# Mutating a minibinder against an archaeal nucleotidyltransferase domain

The binder covers a patch where a helix of the target, bearing leucines and alanines among charged residues, lies beside a short strand carrying an aspartate and arginines. The target is an archaeal polymerase beta nucleotidyltransferase domain-containing protein, possibly just one domain of it.

Target sequence: MLSDEQIKTIRTKLKEYEEIKAVYLYGSFAKDREDEISDIDLGLLLGKEDDLGLRDLAKIALDLEQELDREVDLRRLNNNDIRFVNNVLNNSKLLFSRDEGFRKDFEAKTLIKYLDMKPMIEKFDERNRREIKNE

The starting binder, 69 residues long: FHGLPYKTLKILLAEVLDAIDRAIDRGDLKALDDNLVIMAQILLAMGIPASEVESRLVNQYKRFIKPRQ

The two are predicted to dock like this:
């Protein structure tokens, strides 16, 4: 579990970027399953996908890592793998939101898209599991 | 890259990772950018989810930016 001070550090740093509309803590820290080497996993909802590029994410992550003394994994949620995004939205803690209307709209659209694709995703996952096992 | 055998994709990945290492050692951002595009294409062809591919690309940029120890 992240401390109140660690959460404040994350909020303060990431709020410097107006491009970031919401931040979700997911992974082991969101489920209180972290160990001494667990990464801090943060999902970023941007106004637009390209508002922050991969180099921007790397610099922000390094700044956070220096203050938190732990690796930080930043991932953009916009136009990302629907299975991944749906998992984050259902298994995360919202650290802050700058625009609740935008965030709620994004979450609703994600759920609709996931439900439309769910049967295909489950069928594909079963096939891949069998192919790996039978290799 | 799509359609190549998995073993071939692994060999290509090793080659591009070597090129990335050299680009980082030289501080050559242009070479890093170019090879990260290739790395992403190979990883996607290997079936790595897009969310993980982006994370791996970000990690290479961290290596390039990281201050001297």
């Amino acid at each position: 579990m992240l401390s109140d001070e660690q959460i404040k550090t994350i909020r303060t740093k990431l709020k410097e970027y107006e491009e970031i509309k919401a931040v979700y803590l997911y992974g082991s820290f969101a489920k209180d399953r972290e160990d001494e080497i667990s990464d801090i996993d943060l999902g970023l909802l941007l106004g637009k996908e390209d508002d922050l590029g991969l180099r921007d994410l790397a610099k922000i992550a390094l700044d956070l890592e220096q203050e938190l003394d732990r690796e930080v994994d930043l991932r953009r949620l916009n136009n990302n793998d629907i299975r991944f995004v749906n998992n984050v939205l259902n298994n995360s803690k919202l650290l802050f939101s700058r625009d609740e209307g935008f965030r709620k709209d994004f979450e609703a659209k994600t759920l609709i898209k996931y439900l439309d694709m769910k049967p295909m995703i489950e069928k594909f996952d079963e096939r891949n599991r069998r192919e790996i096992k039978n290799e | 890259f799509h359609g190549l055998p998995y073993k071939t994709l692994k060999i290509l990945l090793a080659e591009v990772l070597d090129a990335i290492d050299r680009a980082i050692d030289r501080g050559d951002l242009k070479a890093l950018d170019d090879n990260l595009v290739i790395m992403a294409q190979i990883l996607l062809a290997m079936g790595i989810p897009a969310s993980e591919v982006e994370s791996r690309l970000v990690n290479q940029y961290k290596r390039f930016i990281k201050p001297r120890q």

Every structure and binding outcome here is computed, and none is measured.

The binder docks mainly through its third helix, which runs from the target's Asn80 and Phe84, past the strand from Val72 to Arg76, to the helix from Leu54 to Glu65. Each round mutates the current lead, initially the starting design, and is compared with it.

## Round 1: N59R

The binder's Asn59, in helix 3, has no lasting contact with the target. The short version for N59R: likely no change in binding. Arginine finds no regular partner either, which probably explains the tie. The starting design remains the lead.

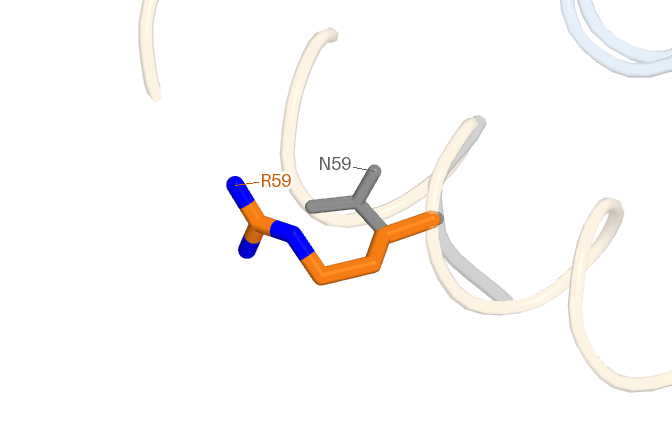
N59R, with no target residue near enough to draw; close-ups show the old side chain in gray, the new in orange and target residues in blue. Only one of the repeated predictions is pictured each time, with dashes for its possible hydrogen bonds; the description keeps to bonds found in a majority of the models.

## Round 2: L57F

The binder's Leu57, in helix 3, rests against the target's Leu54. If L57F is tested, it is expected to come out far behind the current lead. Phenylalanine meets the same leucine, so the contacts do not explain the drop, though a rigid ring may fit poorly in a space suited to leucine. Leu57 stays.

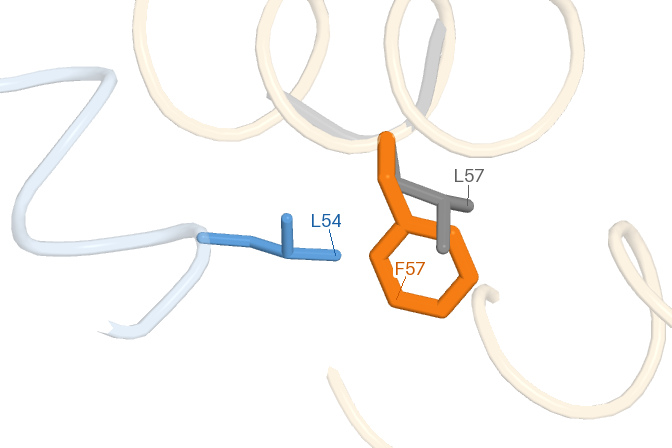
L57F beside the target's Leu54.

## Round 3: L29M

The binder's Leu29, in helix 2, leans on the target's Arg55. The predicted affinity of the L29M variant comes out about even with the current lead. Methionine keeps the contact, and the binder's Asp33 gains a salt bridge to Arg55 without evident benefit. Either greasy side chain seems able to cover the arginine's stem. The lead is unchanged.

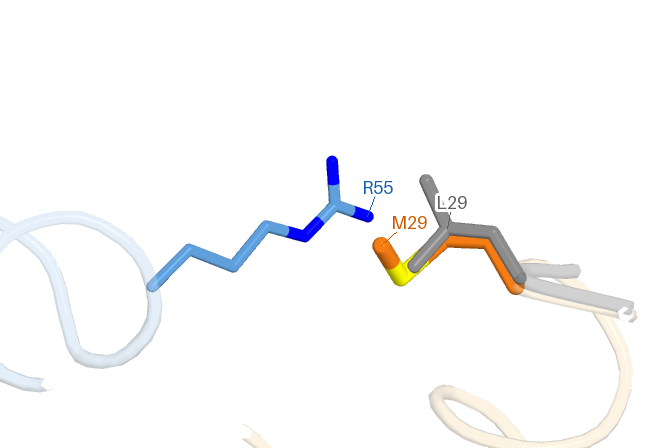
L29M beside the target's Arg55.

## Round 4: N35L, N59R and R68Q

The binder's Asn35, in helix 2, and Asn59 and Arg68, in helix 3, all lack consistent target contacts. In the models, these mutations together seem highly unfavorable to binding.

Leu35 and Gln68 remain off the interface, while Arg59 now approaches the target's Arg75, a like charge. Repulsion may contribute, but N59R alone was neutral, so the other mutations or the combination are implicated, perhaps through the binder's fold. None is kept.

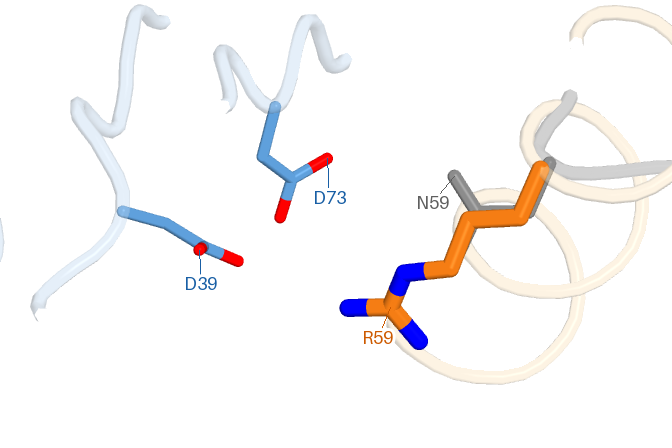
N59R with the target's Asp39 and Asp73.

## Round 5: L29G, E52K and E54S

The binder's Leu29 touches the target's Arg55, and its Glu52 pairs with the target's Arg75. Binder Glu54 contacts target Leu54 and forms a salt bridge with Arg76, but also lies near the target's acidic Glu49. The short version for this trio: likely much worse binding.

The variant has no reliably modelled placement on the target. Glycine removes packing, lysine puts a positive charge where an arginine was the partner, and serine shortens the reach. Any of these could matter, and the set is dropped.

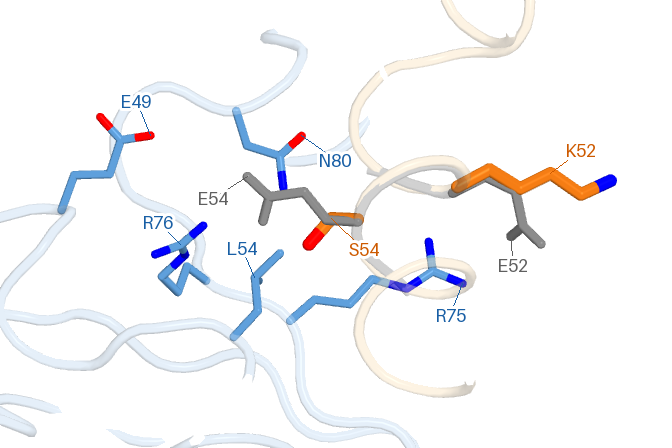
E54S and E52K with the target's Glu49, Leu54, Arg75, Arg76 and Asn80.

## Round 6: K62E

The binder's Lys62 lies across the target's Ala58 and Leu62, forms a salt bridge with Glu65 and hydrogen-bonds to the backbone of Val72. If tested, K62E is predicted to fall far behind the current lead.

No dependable bound arrangement emerges. Glutamate would face the target's Glu65 with the same charge and could not donate a hydrogen bond to the backbone, a plausible double penalty. Lys62 is retained.

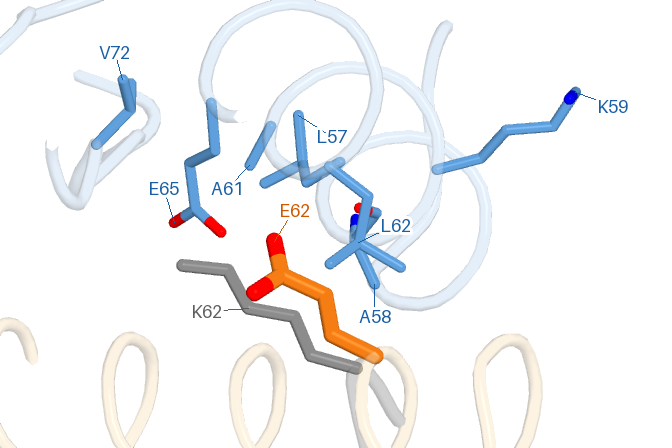
K62E, laid onto the earlier design's pose, with the target's Ala58, Leu62, Glu65 and Val72.

## Round 7: E54W

The binder's Glu54 sits against the target's Leu54, between an attractive Arg76 and a repulsive Glu49. The computed affinity of the E54W variant comes out well below the current lead's. Its docking is too uncertain to assign contacts. Tryptophan is probably too bulky for this junction of helix and strand, and it is not adopted.

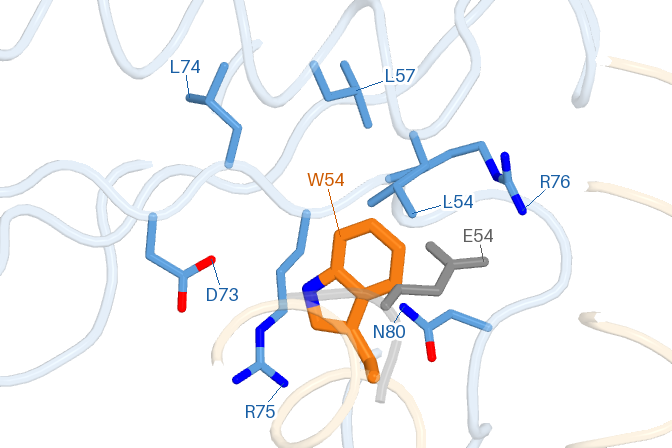
E54W with the target's Leu54, Leu57, Leu74, Arg75 and Arg76.

## Round 8: R26N, P49G and E54Q

The binder's Arg26, in helix 1, has no regular target contact, and Pro49, in the loop before helix 3, only grazes the target's Asp81. Binder Glu54 has the target's Leu54, Arg76 and Glu49 as neighbors. This combination is predicted to favor binding, and it becomes the current lead.

Asn26 and Gly49 stay clear of the target. Gln54 keeps the packing on target Leu54 and trades the salt bridge for a hydrogen bond to the backbone of Arg76, while the like-charge encounter with Glu49 disappears. The binder's Ser51 also gains a hydrogen bond to the target's Arg75. A neutral amide of glutamate's length may suit this mixed-charge site, but the gain cannot be assigned to one mutation.

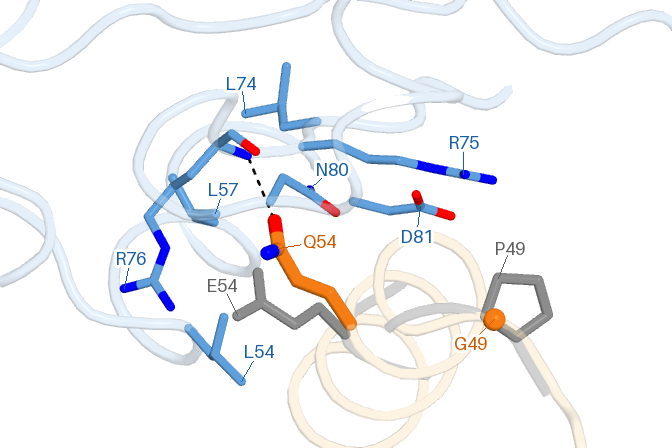
E54Q and P49G with the target's Leu54, Arg75, Arg76, Asn80 and Asp81.

## Round 9: I65V

In the current lead, the binder's Ile65 nestles against the target's Ala58, Lys59 and Leu62. The short version for I65V: likely worse binding. Valine, one carbon smaller, holds on to Lys59 but loses Ala58 and Leu62, suggesting that isoleucine's extra reach fills this hydrophobic patch. Ile65 stays.

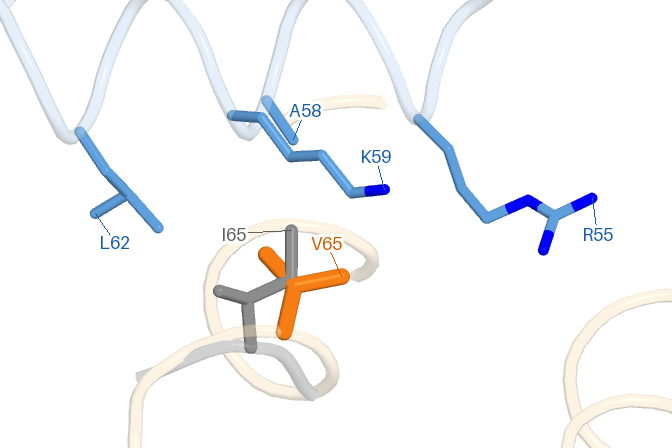
I65V with the target's Arg55, Ala58, Lys59 and Leu62.

## Round 10: Q54D

The binder's Gln54 touches the target's Leu54 and hydrogen-bonds to the backbone of Arg76. If Q54D is tested, it is expected to trail the current lead.

Aspartate still meets target Leu54 and forms a salt bridge with Arg76, but the backbone hydrogen bond is gone. This single mutation suggests that the longer, neutral amide is worth more here than an ion pair. Gln54 is kept.

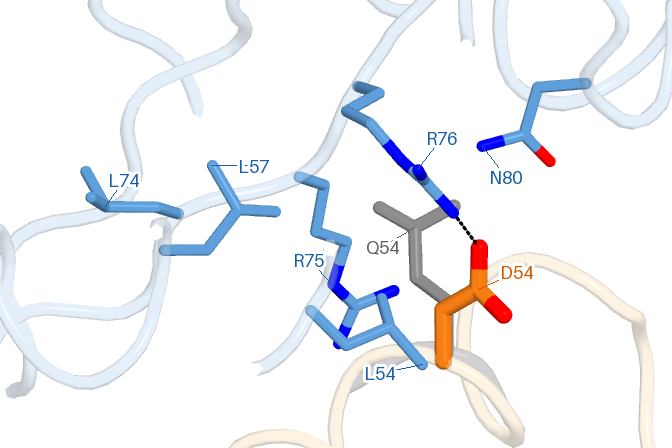
Q54D with the target's Leu54, Leu74, Arg75 and Arg76.

## Round 11: Y61D

The binder's Tyr61, in helix 3, lies against the target's Leu54 and Arg55. The predicted affinity of the Y61D variant comes out far behind the current lead, and the models settle on no trustworthy complex. Although aspartate could in principle pair with arginine, it probably cannot replace a broad ring covering the leucine and the arginine's stem. Tyr61 remains.

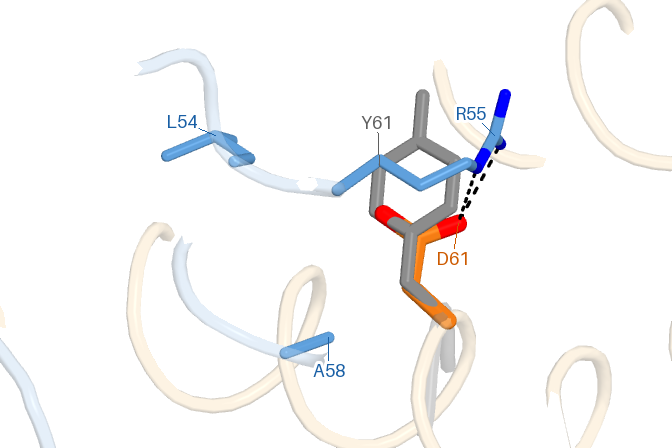
Y61D with the target's Leu54, Arg55 and Ala58.

## Round 12: S51E, E52I and K66R

The binder's Ser51 hydrogen-bonds through its backbone to the target's Arg75 and Asn80, bonds further to Arg75 and touches Phe84. Binder Glu52 pairs with that same arginine, and binder Lys66 brushes the target's Leu62. Placed in the current lead, these mutations are predicted to be unfavorable to binding.

Glu51 lies against the target's Arg75 and Phe84, but loses the hydrogen bonds and approaches the acidic Asp81. Ile52 gives up the salt bridge, and the binder's Ser55 switches from packing on Arg75 to hydrogen-bonding with it. Arg66 gains a salt bridge to the target's Glu65. The losses around Arg75 may outweigh the gains, though the mutations are not separated. The lead stands.

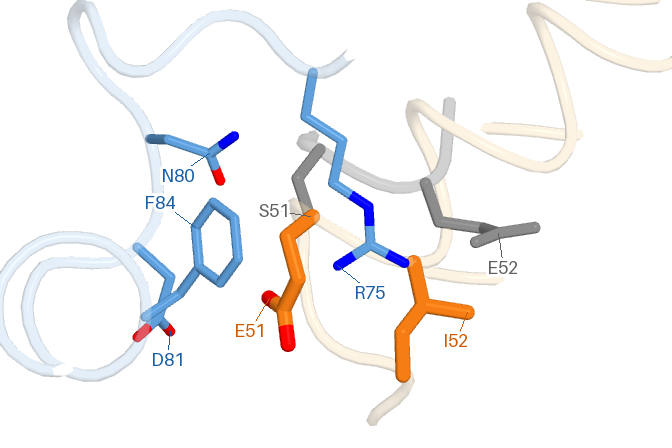
S51E and E52I with the target's Arg75, Asn80, Asp81 and Phe84.

## Round 13: S51F

The binder's Ser51 sits next to the target's Phe84 while hydrogen-bonding to Arg75 and Asn80. The short version for S51F: likely much worse binding.

The new ring touches Phe84, but the hydrogen bonds vanish and the binder's Ser55 loses its packing on Arg75. A large side chain probably holds this end of helix 3 away from its polar partners. Ser51 stays.

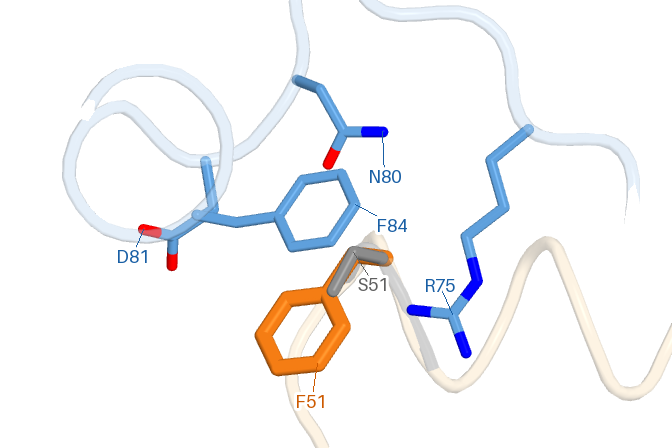
S51F with the target's Arg75, Asn80, Asp81 and Phe84.

## Round 14: P67R

The binder's Pro67, near the end of helix 3, has no sustained contact with the target. If tested, P67R is expected to come out ahead of the current lead, so it is carried forward.

Arg67 makes no stable target contact either, leaving the gain without a direct explanation. Proline disrupts helical hydrogen bonding, so replacing it may steady the turn that presents the binder's Ile65 and Lys66.

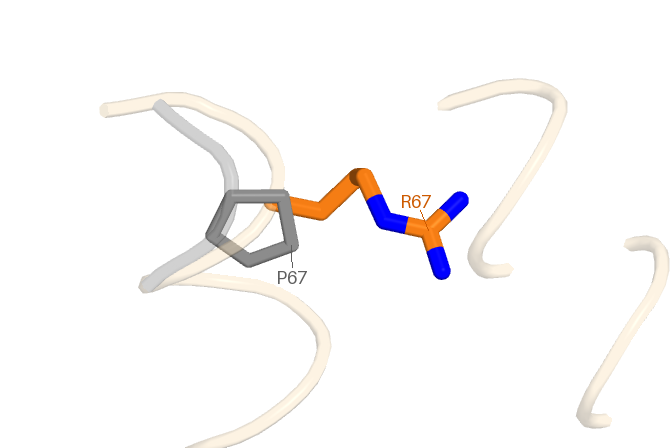
P67R, with no target residue near enough to draw.

## Round 15: G49N, K62V and K66L

The binder's Gly49 is clear of the target, and its Lys66 now rests on the target's Leu62. Binder Lys62 engages the target's Ala58, Leu62, Glu65 and Val72 backbone. The computed affinity of this triple variant falls far short of the current lead's.

Asn49 gains packing and a hydrogen bond with the target's Asp81, and Leu66 preserves the contact with Leu62. Val62 reaches only Ala58. Losing lysine's polar bonds is the likeliest cause, in line with K62E, although valine is not tried alone. The set is discarded.

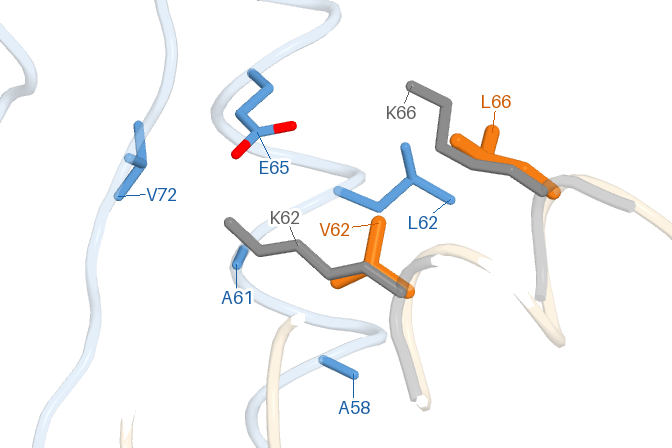
K62V and K66L with the target's Ala58, Ala61, Leu62, Glu65 and Val72.

## Round 16: S51F, Y61F and K62R

The binder's Ser51 bonds to the target's Arg75 and Asn80, its Tyr61 covers target Leu54 and Arg55, and its Lys62 links target Glu65 and Val72. Together, the mutations seem strongly unfavorable to predicted binding, and no convincing docked structure results.

S51F alone was already very costly and could account for this. The round therefore says little about the conservative Y61F and K62R. None is kept.

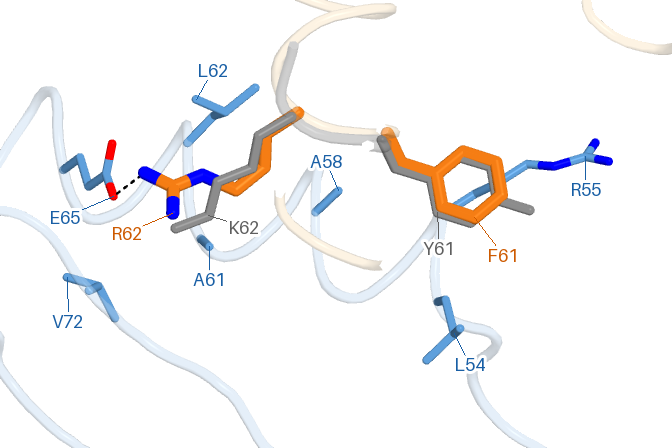
K62R and Y61F with the target's Leu54, Arg55, Ala58, Leu62, Glu65 and Val72.

## Round 17: S51N

The binder's Ser51 contacts the target's Arg75, Asn80 and Phe84. The short version for S51N: likely worse binding.

Asparagine keeps the Phe84 contact and the backbone hydrogen bond to Arg75, but loses the other bonding to Arg75 and the link to Asn80. As with glutamate and phenylalanine, a larger side chain seems to disturb the close fit that serine allows. Ser51 is retained.

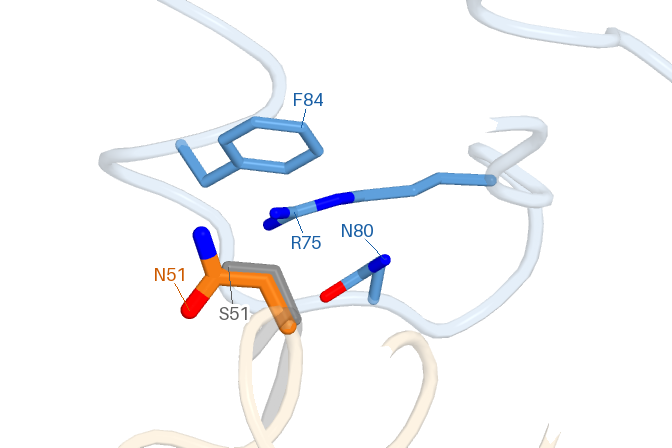
S51N with the target's Arg75, Asn80 and Phe84.

## What this target wants from a binder

The best design is the round 14 lead, carrying R26N, P49G, E54Q and P67R. It is predicted to bind much better than the start, with a confidently modelled interface.

Final sequence: FHGLPYKTLKILLAEVLDAIDRAIDNGDLKALDDNLVIMAQILLAMGIGASEVQSRLVNQYKRFIKRRQ

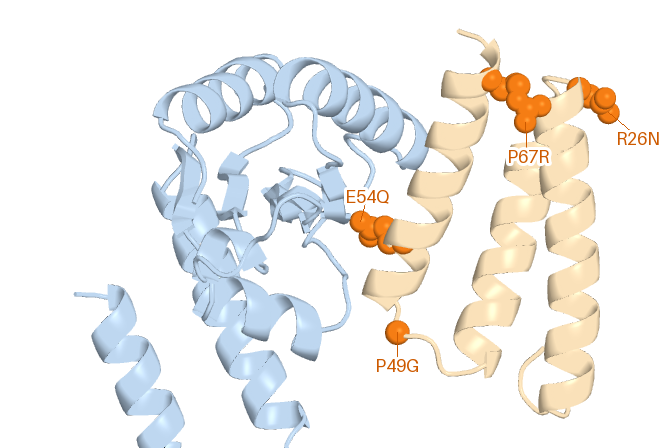
The final complex, with the target in pale blue, the binder in pale orange and side chains that differ from the start as orange spheres.

The predictions favor a binder helix with polar residues facing the target's strand. Binder position 51 does best with a small serine, which allows hydrogen bonds to the target's Arg75 and Asn80. Position 54 favors glutamine, reaching the backbone of the target's Arg76. The binder's Glu52 pairs with Arg75 and its Ser55 bonds to Asp73, though neither is mutated alone.

Against the target's helix, the models favor well-fitted hydrophobic side chains: the binder's Leu57, the unmutated Val58, an aromatic Tyr61 and the full length of Ile65. Leucine and methionine serve equally at position 29. Binder Lys62 combines packing with bonds to the target's Glu65 and Val72 backbone, and the helix end fares better with arginine than proline at 67.

The predictions argue against large rings at binder positions 51, 54 and 57, acidic residues at 54, 61 and 62, and a shorter side chain at 65. They also caution against giving up backbone hydrogen bonds for a new salt bridge or an aromatic contact.